Nanobody variants against a CBS domain-containing protein

The target is a CBS domain-containing protein from a Poribacteria bacterium.

Target sequence: MPYEDMIADEMMLMEEQLVEPLKSLGDHEIQVPLSSVMEEVTTIDSGSSVQAASDLMIKNHIGYVVVTKGNKLIGIFGERDILLNFFNADLGSWDNLIVDNHMKENPKTLQPDDLLDTAIFFMASGDYRHIPIVDDRHEPIGMVSVLSIITCLIEHFPQEVLTLPPRPIRDAMKAREGA

Starting nanobody, numbered sequentially rather than by an antibody scheme: QVQLVESGGGLVQAGGSLRLSCAVSGRTDDIAWVGWFRQAPGKEREFVATIRWRPDYTLYADSVKGRFTISRDTAKNMVFLQMNSLKIEDTALYYCAVLVPGSPKIVTDPRGYDYWGQGTQVTVSS

Structure prediction before any mutation:
């Protein structure tokens, strides 16, 4: 077995160990609506250039922007999308590339009244690092991320966070087969 | 580069009403949220209500839901806090604050707000 495969397996086991203790916080009746932990969301209009999106991400020190059309969320465009286009396109006509053609369309969203454990569930079970928060009109009003959730937990529930046990190696043997 | 001026505070009997105003001036083309926060003597500054500039969305602290209403007039760069059914525990210095886009900030957390007014006193008597 190559060392790279061994390292990847250890990282997946560590991630699963962190996710399970976080889920148990919901069992302790921590009923936190996302509206109380959501962050300001940076948006850009449909049809905007990749250059404009990149400039906005740099200005705001963020790795993504939410793309809107008529105030409604239609997609999310981020650093990964820039890296894919940037490394493969020596012809950097970023002013001619529009975010709509390179964004993740119709991303997973949640609502402000949804609870924190729902966001944790989707981040843990899917490949979601950022989940936009939308209102009843599908307009983006906020964002939640793994970092913002952890920050909220530390500041509001420090005993539960500080007392989360590290998962023993025995729990890693219960991981799903096929890894 | 953003200046905030609160007004409308004063003395009011319990059960009464007041309307606070916040005039936002300077470089106002980049407002994300405008919020009201309050601080009673000896206590930390706490969240009261906030409103997103575009789209219009409002959030309230549990202690004021149903009694307070935040609104804004984007043409005049004004934000208002209508306070009804006032209680003695609502006595505090009320601050208006602006959150501009930048590093992600929790919209109900006073520490995330970039510009602050000097405050207007609200005193509720029995």

All structures and binding outcomes here are computed predictions, with no affinity measurements behind them.

The first variant, Ile106Ala in CDR3, is predicted to bind far worse than the starting nanobody, which serves as the running best. Ile106 rests against the target's Val37, and with alanine in its place the nanobody cannot be placed reliably on the target. A single methyl group probably falls short of the hydrophobic contact that the larger, branched side chain makes.

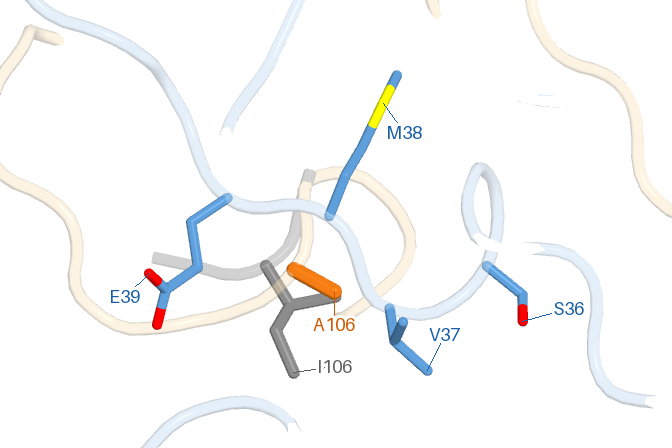
Ile106Ala laid onto the earlier pose near target Val37 and Met38, with the old side chain gray, the new one orange and target residues blue. Here and below, any dashes link polar atoms that lie close in one sampled model; the text goes by what most predictions agree on, which may be fewer bonds.

With Leu99Tyr, also in CDR3, predicted affinity decreases sharply. Leu99 lies against the target's Glu40, whereas the tyrosine variant has no trustworthy bound arrangement. Glutamate has a nonpolar stretch behind its charged tip that can suit a leucine, and a longer, rigid ring may not fit the same space.

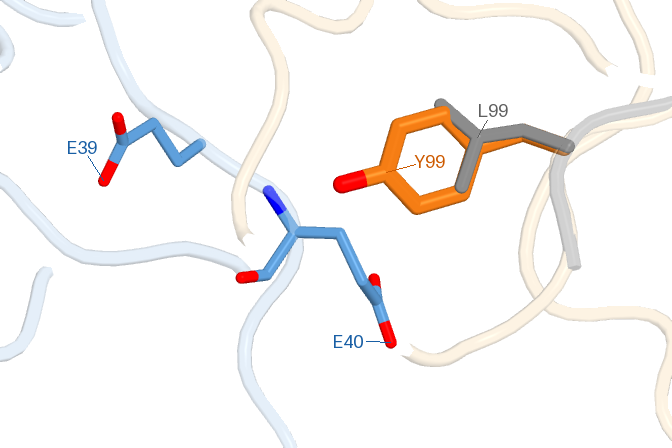
Leu99Tyr laid onto the earlier pose, beside target Glu39 and Glu40.

Thr108Phe is predicted to be strongly deleterious. This CDR3 threonine hydrogen-bonds to the backbone of the target's Ser36. Phenylalanine has no hydroxyl and takes up much more room, so either a lost bond or crowding could be responsible. The modelled complex is too uncertain to distinguish the two.

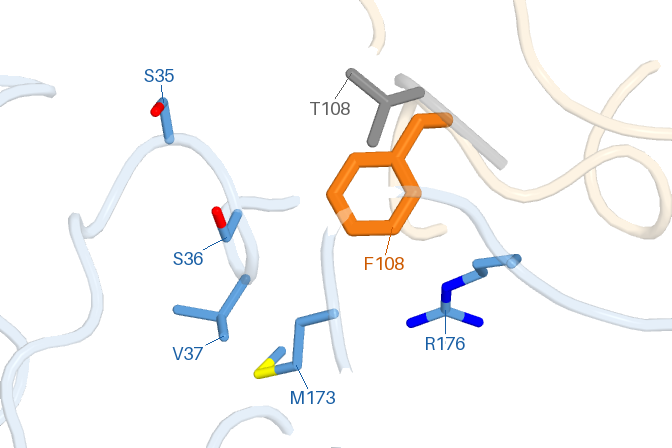
Thr108Phe with target residues including Ser35, Ser36 and Val37.

In CDR2, Arg52Val is predicted to be highly damaging. Arg52 forms a salt bridge with the target's Glu40, donates a hydrogen bond to the backbone of its Pro140 and leans on its Ile141. No dependable binding geometry emerges with valine, which is short and uncharged and presumably cannot replace either the reach or the polar end of arginine.

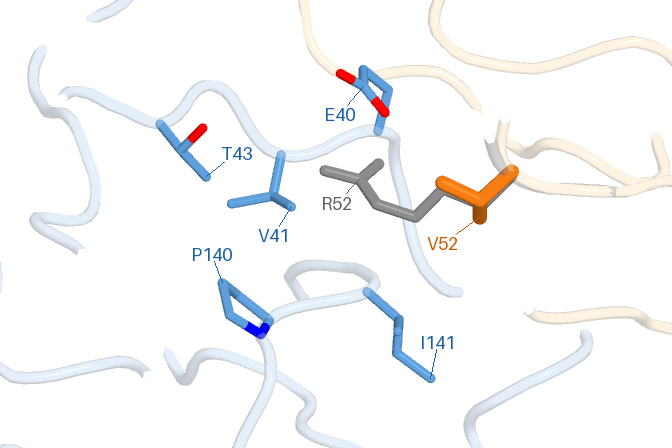
Arg52Val laid onto the earlier pose, near target Glu40, Pro140 and Ile141.

The Leu59Tyr variant is predicted to bind much worse than the running best. The nanobody's Leu59, in CDR2, joins Trp33 and Val107 in covering the target's Met38. With tyrosine, the position of the nanobody becomes uncertain. A plausible reading is that this hydrophobic cluster accommodates leucine more readily than a larger ring with a polar tip.

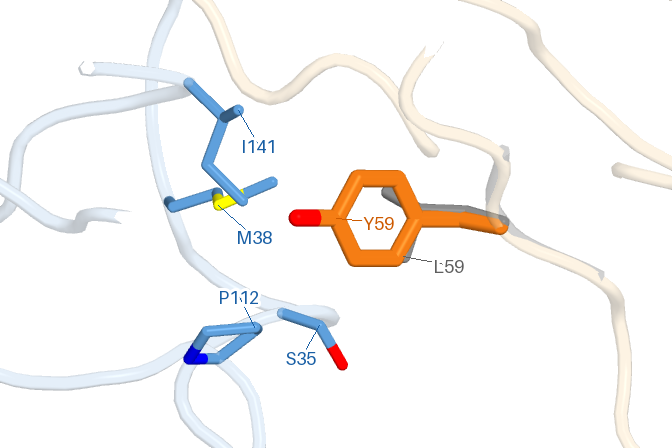
Leu59Tyr laid onto the earlier pose, near target Ser35, Met38, Pro112 and Ile141.

Pro55Phe brings a large decrease in predicted affinity. Pro55 sits in CDR2 against the target's Glu139, and the variant gives no reliable complex from which to read new contacts. Proline restricts the backbone, so the edit may disturb the shape of the loop as well as pushing a bulky hydrophobic group toward an acidic residue.

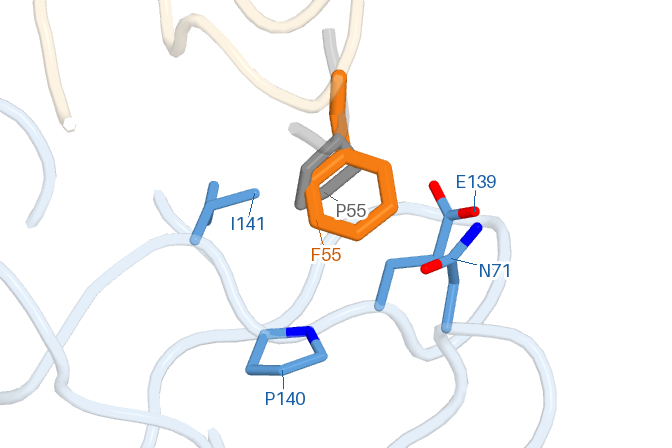
Pro55Phe laid onto the earlier pose, by target Glu139, Pro140 and Ile141.

Arg111Lys, in CDR3, is predicted to be neutral, and the starting nanobody remains the running best. Arg111 makes a salt bridge with the target's Glu155, while lysine keeps the positive charge but makes no consistent contact with the target. Because the bridge disappears at no evident cost, it seems to contribute little, as is common for ion pairs that compete with water.

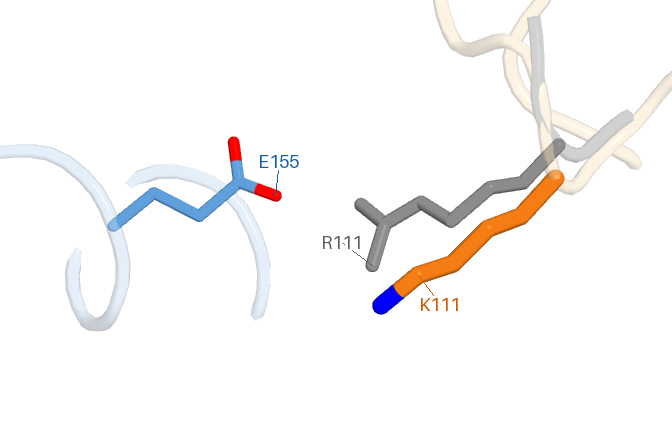
Arg111Lys and target Glu155.

Asp109Tyr, in the same loop, is predicted to be beneficial, and this variant becomes the running best. Asp109 holds a negative charge close to the target's Glu155, whereas tyrosine settles against that residue. The gain probably comes from trading repulsion for surface contact. Elsewhere, Ile106 now meets the target's Thr151 and Thr108 sits snugly against its Ser36, although Arg52 loses the salt bridge to target Glu40. Tyr109 is carried forward.

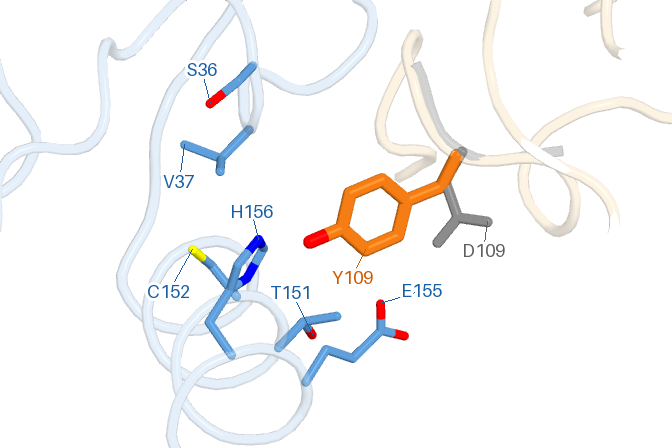
Asp109Tyr with target Ser36, Thr151, Glu155 and their neighbours.

With Arg52Ile added to the Tyr109 design, predicted affinity decreases. Isoleucine preserves the contact with the target's Ile141 but cannot make arginine's hydrogen bond to the backbone of target Pro140. Ala32, in CDR1, also loses touch with target Glu40, and a new hydrogen bond from Tyr109 to target Glu155 does not make up the difference. Arginine appears useful here even without its salt bridge.

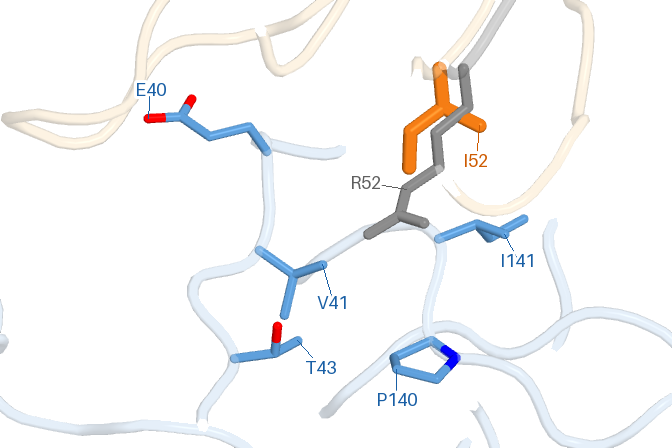
Arg52Ile near target Glu40, Pro140 and Ile141.

Gly102Glu is predicted to be severely damaging. In the running best, this CDR3 glycine only grazes the target's Asn60 and Ile62. The glutamate finds no lasting partner, and the nanobody binds in a different orientation. Glycine may permit a backbone turn or a close approach that a charged side chain prevents, so sparse contacts do not mean that a position is free to change.

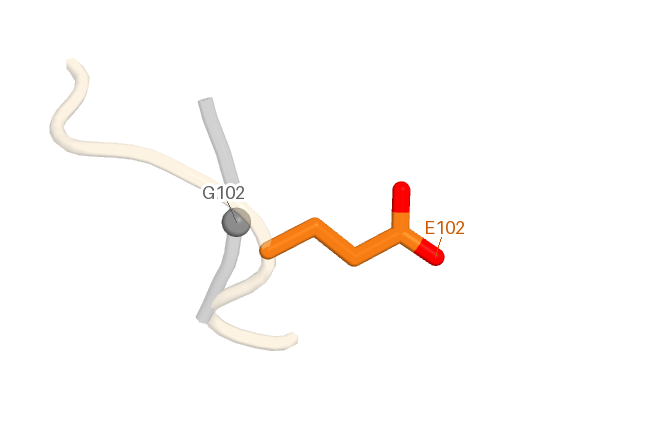
Gly102Glu with the old binder laid onto the new pose and no target residue close enough to draw.

The Lys105Phe variant, another change in CDR3, is predicted to bind far worse. Lys105 is linked to the target's Glu40 by a hydrogen bond between their backbones, and after the edit no bound structure can be trusted. Phenylalanine could in principle make the same bond, so the contacts do not explain the loss. An effect on loop conformation is one possibility.

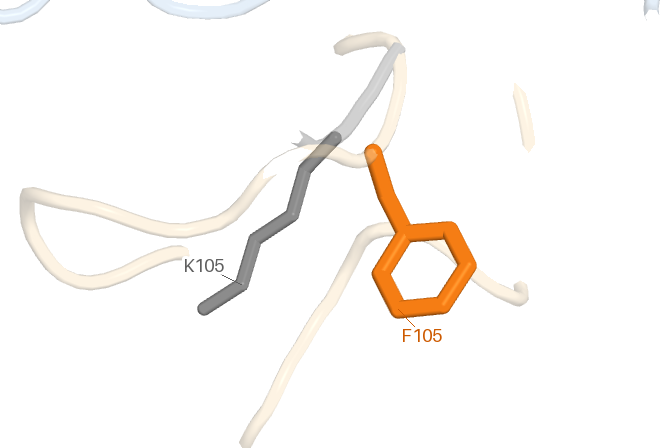
Lys105Phe laid onto the earlier pose, with no target residue near enough to show.

Leu99Ile is predicted to be deleterious, though not drastically so. Leucine's contact with the target's Glu40 is lost, and isoleucine makes no stable contact in its place, although Tyr57 in CDR2 gains one with target Met38. The two side chains are isomers, which suggests that shape matters here: branching closer to the backbone may leave too little bulk where the glutamate lies.

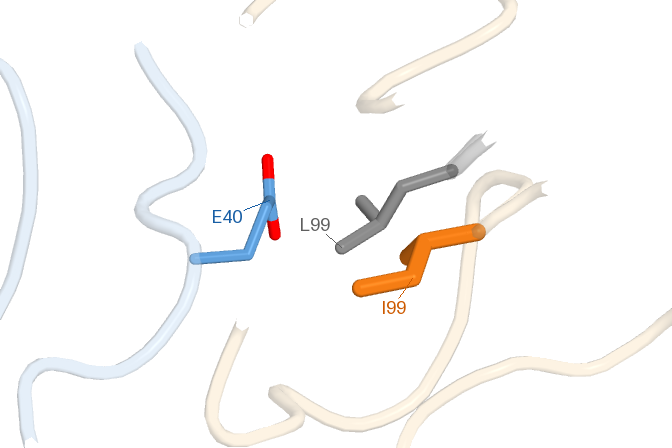
Leu99Ile beside target Glu40.

Ser103Ala is predicted to be tolerated, with binding about the same as in the running best, and it is not carried forward. Serine and alanine at this CDR3 position both form a main-chain hydrogen bond with the backbone of the target's Asn60. That bond does not involve the serine hydroxyl, which probably explains why removing it matters so little.

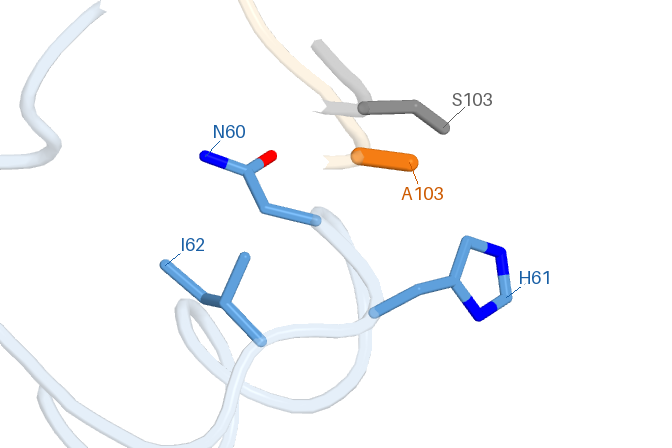
Ser103Ala with target Asn60, His61 and Ile62.

For Arg52Asn, predicted affinity decreases steeply. Asparagine loses the hydrogen bond to the backbone of the target's Pro140 and only brushes its Ile141. As in the isoleucine variant, Ala32 parts from target Glu40 while Tyr109 gains a hydrogen bond to target Glu155. Isoleucine's smaller penalty may therefore reflect its retained contact with target Ile141. Polarity without length seems a poor substitute for arginine.

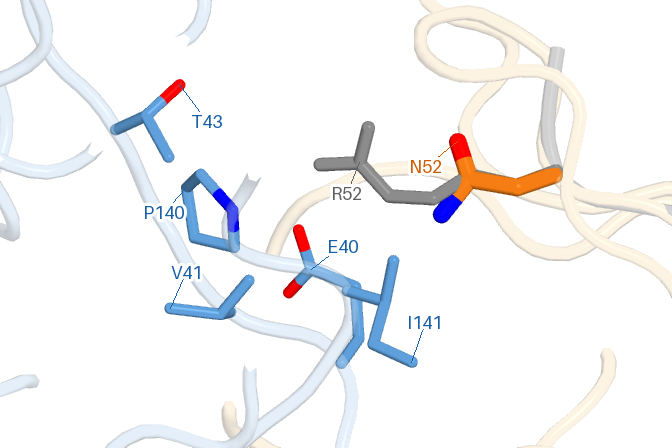
Arg52Asn near target Glu40, Pro140 and Ile141.

Val107Lys, in CDR3, is predicted to be strongly deleterious. Val107 pairs its backbone with that of the target's Met38 and nestles against both that residue and target Glu40. With lysine, the nanobody adopts another binding mode, making a backbone-to-backbone hydrogen bond with target Ser36, a hydrogen bond to the backbone of target Met38 and a salt bridge with target Glu39. These polar contacts apparently cannot repay the loss of valine's close fit.

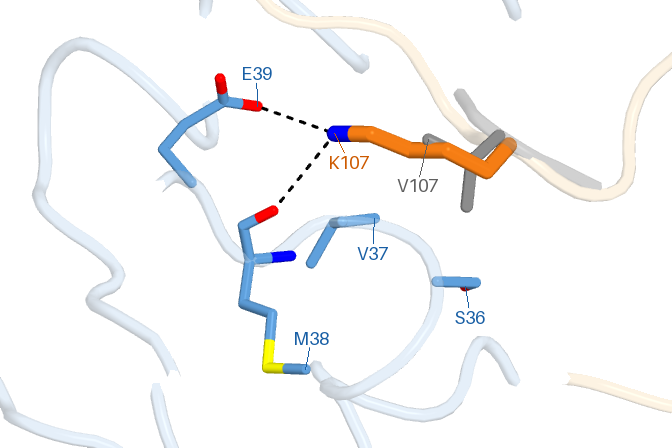
Val107Lys with the old binder laid onto the new pose, alongside target Ser36 to Glu39.

The Val107Trp variant is predicted to bind much worse than the running best. Valine's contacts with the target's Met38 and Glu40 give way to a complex with no well-defined geometry. Tryptophan is largely hydrophobic, so charge alone cannot account for both results at this position. More likely, lysine and tryptophan are each too large for a place where the two backbones run close together.

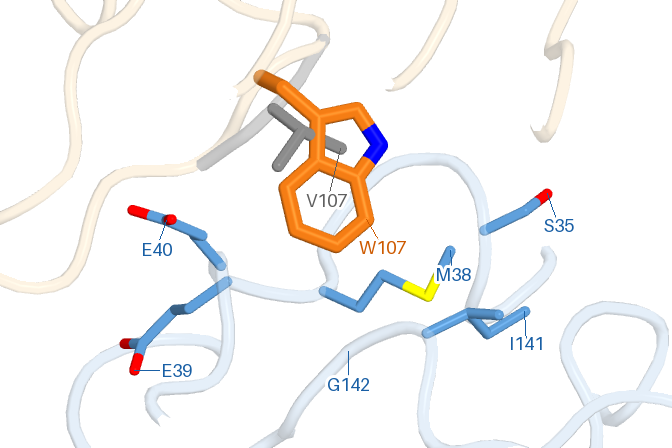
Val107Trp among target residues including Met38, Glu40 and Ile141.

Leu99Arg is predicted to be very damaging. Arginine replaces leucine's nonpolar contact with the target's Glu40 by a salt bridge, and Tyr57 gains contact with target Met38. However, Ala32 separates from target Glu40, Trp33 from target Met38 and Arg52 from target Ile141. Accommodating the long side chain seems to loosen the surrounding interface. Together with the tyrosine and isoleucine variants, this suggests that leucine's size and shape count for more here than charge pairing.

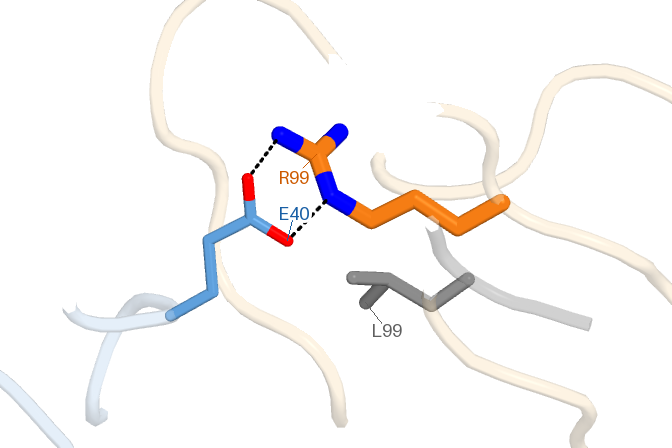
Leu99Arg beside target Glu40.

Pro104Gly, in CDR3, is predicted to be advantageous and gives a new running best. Proline lies against the target's Ile62, whereas glycine has only a glancing contact with its Glu39. The gains lie elsewhere: Pro101 meets target Asn60, the Gly102 backbone hydrogen-bonds to target Glu40, and Asp30 in CDR1 recovers the salt bridge with target Lys59 seen in the starting design. Meanwhile, Arg52, Pro55 and Tyr57 lose contact with the target's Ile141, Glu139 and Pro112, respectively. Removing the proline ring may let CDR3 settle into a better fit that outweighs these losses.

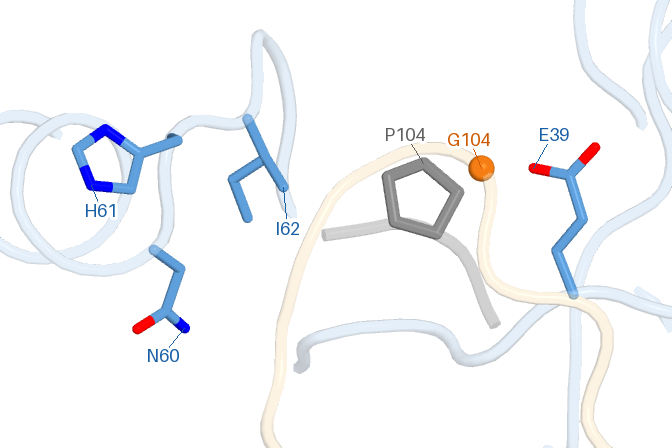
Pro104Gly with target Glu39, Asn60, His61 and Ile62.

The best design overall carries Asp109Tyr and Pro104Gly. It is predicted to bind far better than the starting nanobody, and its interface is modelled with confidence.

Final sequence: QVQLVESGGGLVQAGGSLRLSCAVSGRTDDIAWVGWFRQAPGKEREFVATIRWRPDYTLYADSVKGRFTISRDTAKNMVFLQMNSLKIEDTALYYCAVLVPGSGKIVTYPRGYDYWGQGTQVTVSS

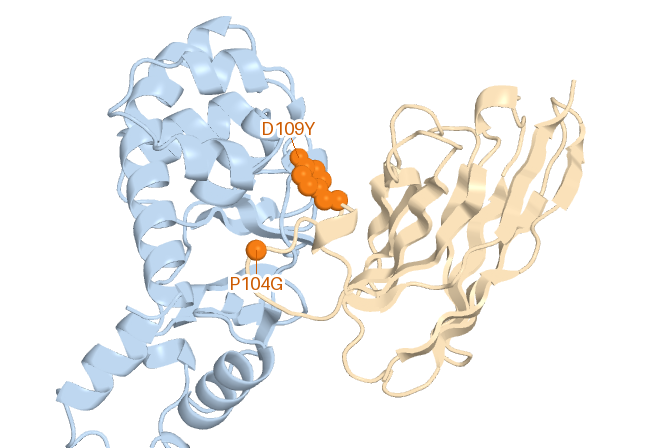
The whole final complex, with the target pale blue, the binder pale orange and the Pro104Gly and Asp109Tyr sites as orange spheres.

Against this target, the predictions favor a binder that fits closely along the stretch from Ser36 to Glu40. The nanobody's Lys105 and Val107 pair their backbones with target Glu40 and Met38, and Thr108 bonds to the backbone of target Ser36. Around these links, Trp33, Tyr57, Leu59 and Val107 cover target Met38, while Ala32, Trp33, Leu99 and Val107 surround target Glu40. Among the side chains tried, the preferred ones are leucine at binder positions 59 and 99, isoleucine at 106, a compact valine at 107 and a small, hydroxyl-bearing threonine at 108.

Around that core, the predictions favor a long hydrogen-bond donor, arginine, at binder position 52, and an uncharged tyrosine at 109 against the target's Thr151 and Glu155. They also favor glycine at binder positions 102 and 104, and keeping Pro55 and Lys105, while Ser103 and Arg111 each accept a conservative replacement. The things to avoid are a negative charge next to target Glu155, aromatic rings in place of the fitted core residues, shortening Arg52 or Ile106, and new salt bridges that come at the expense of the existing fit.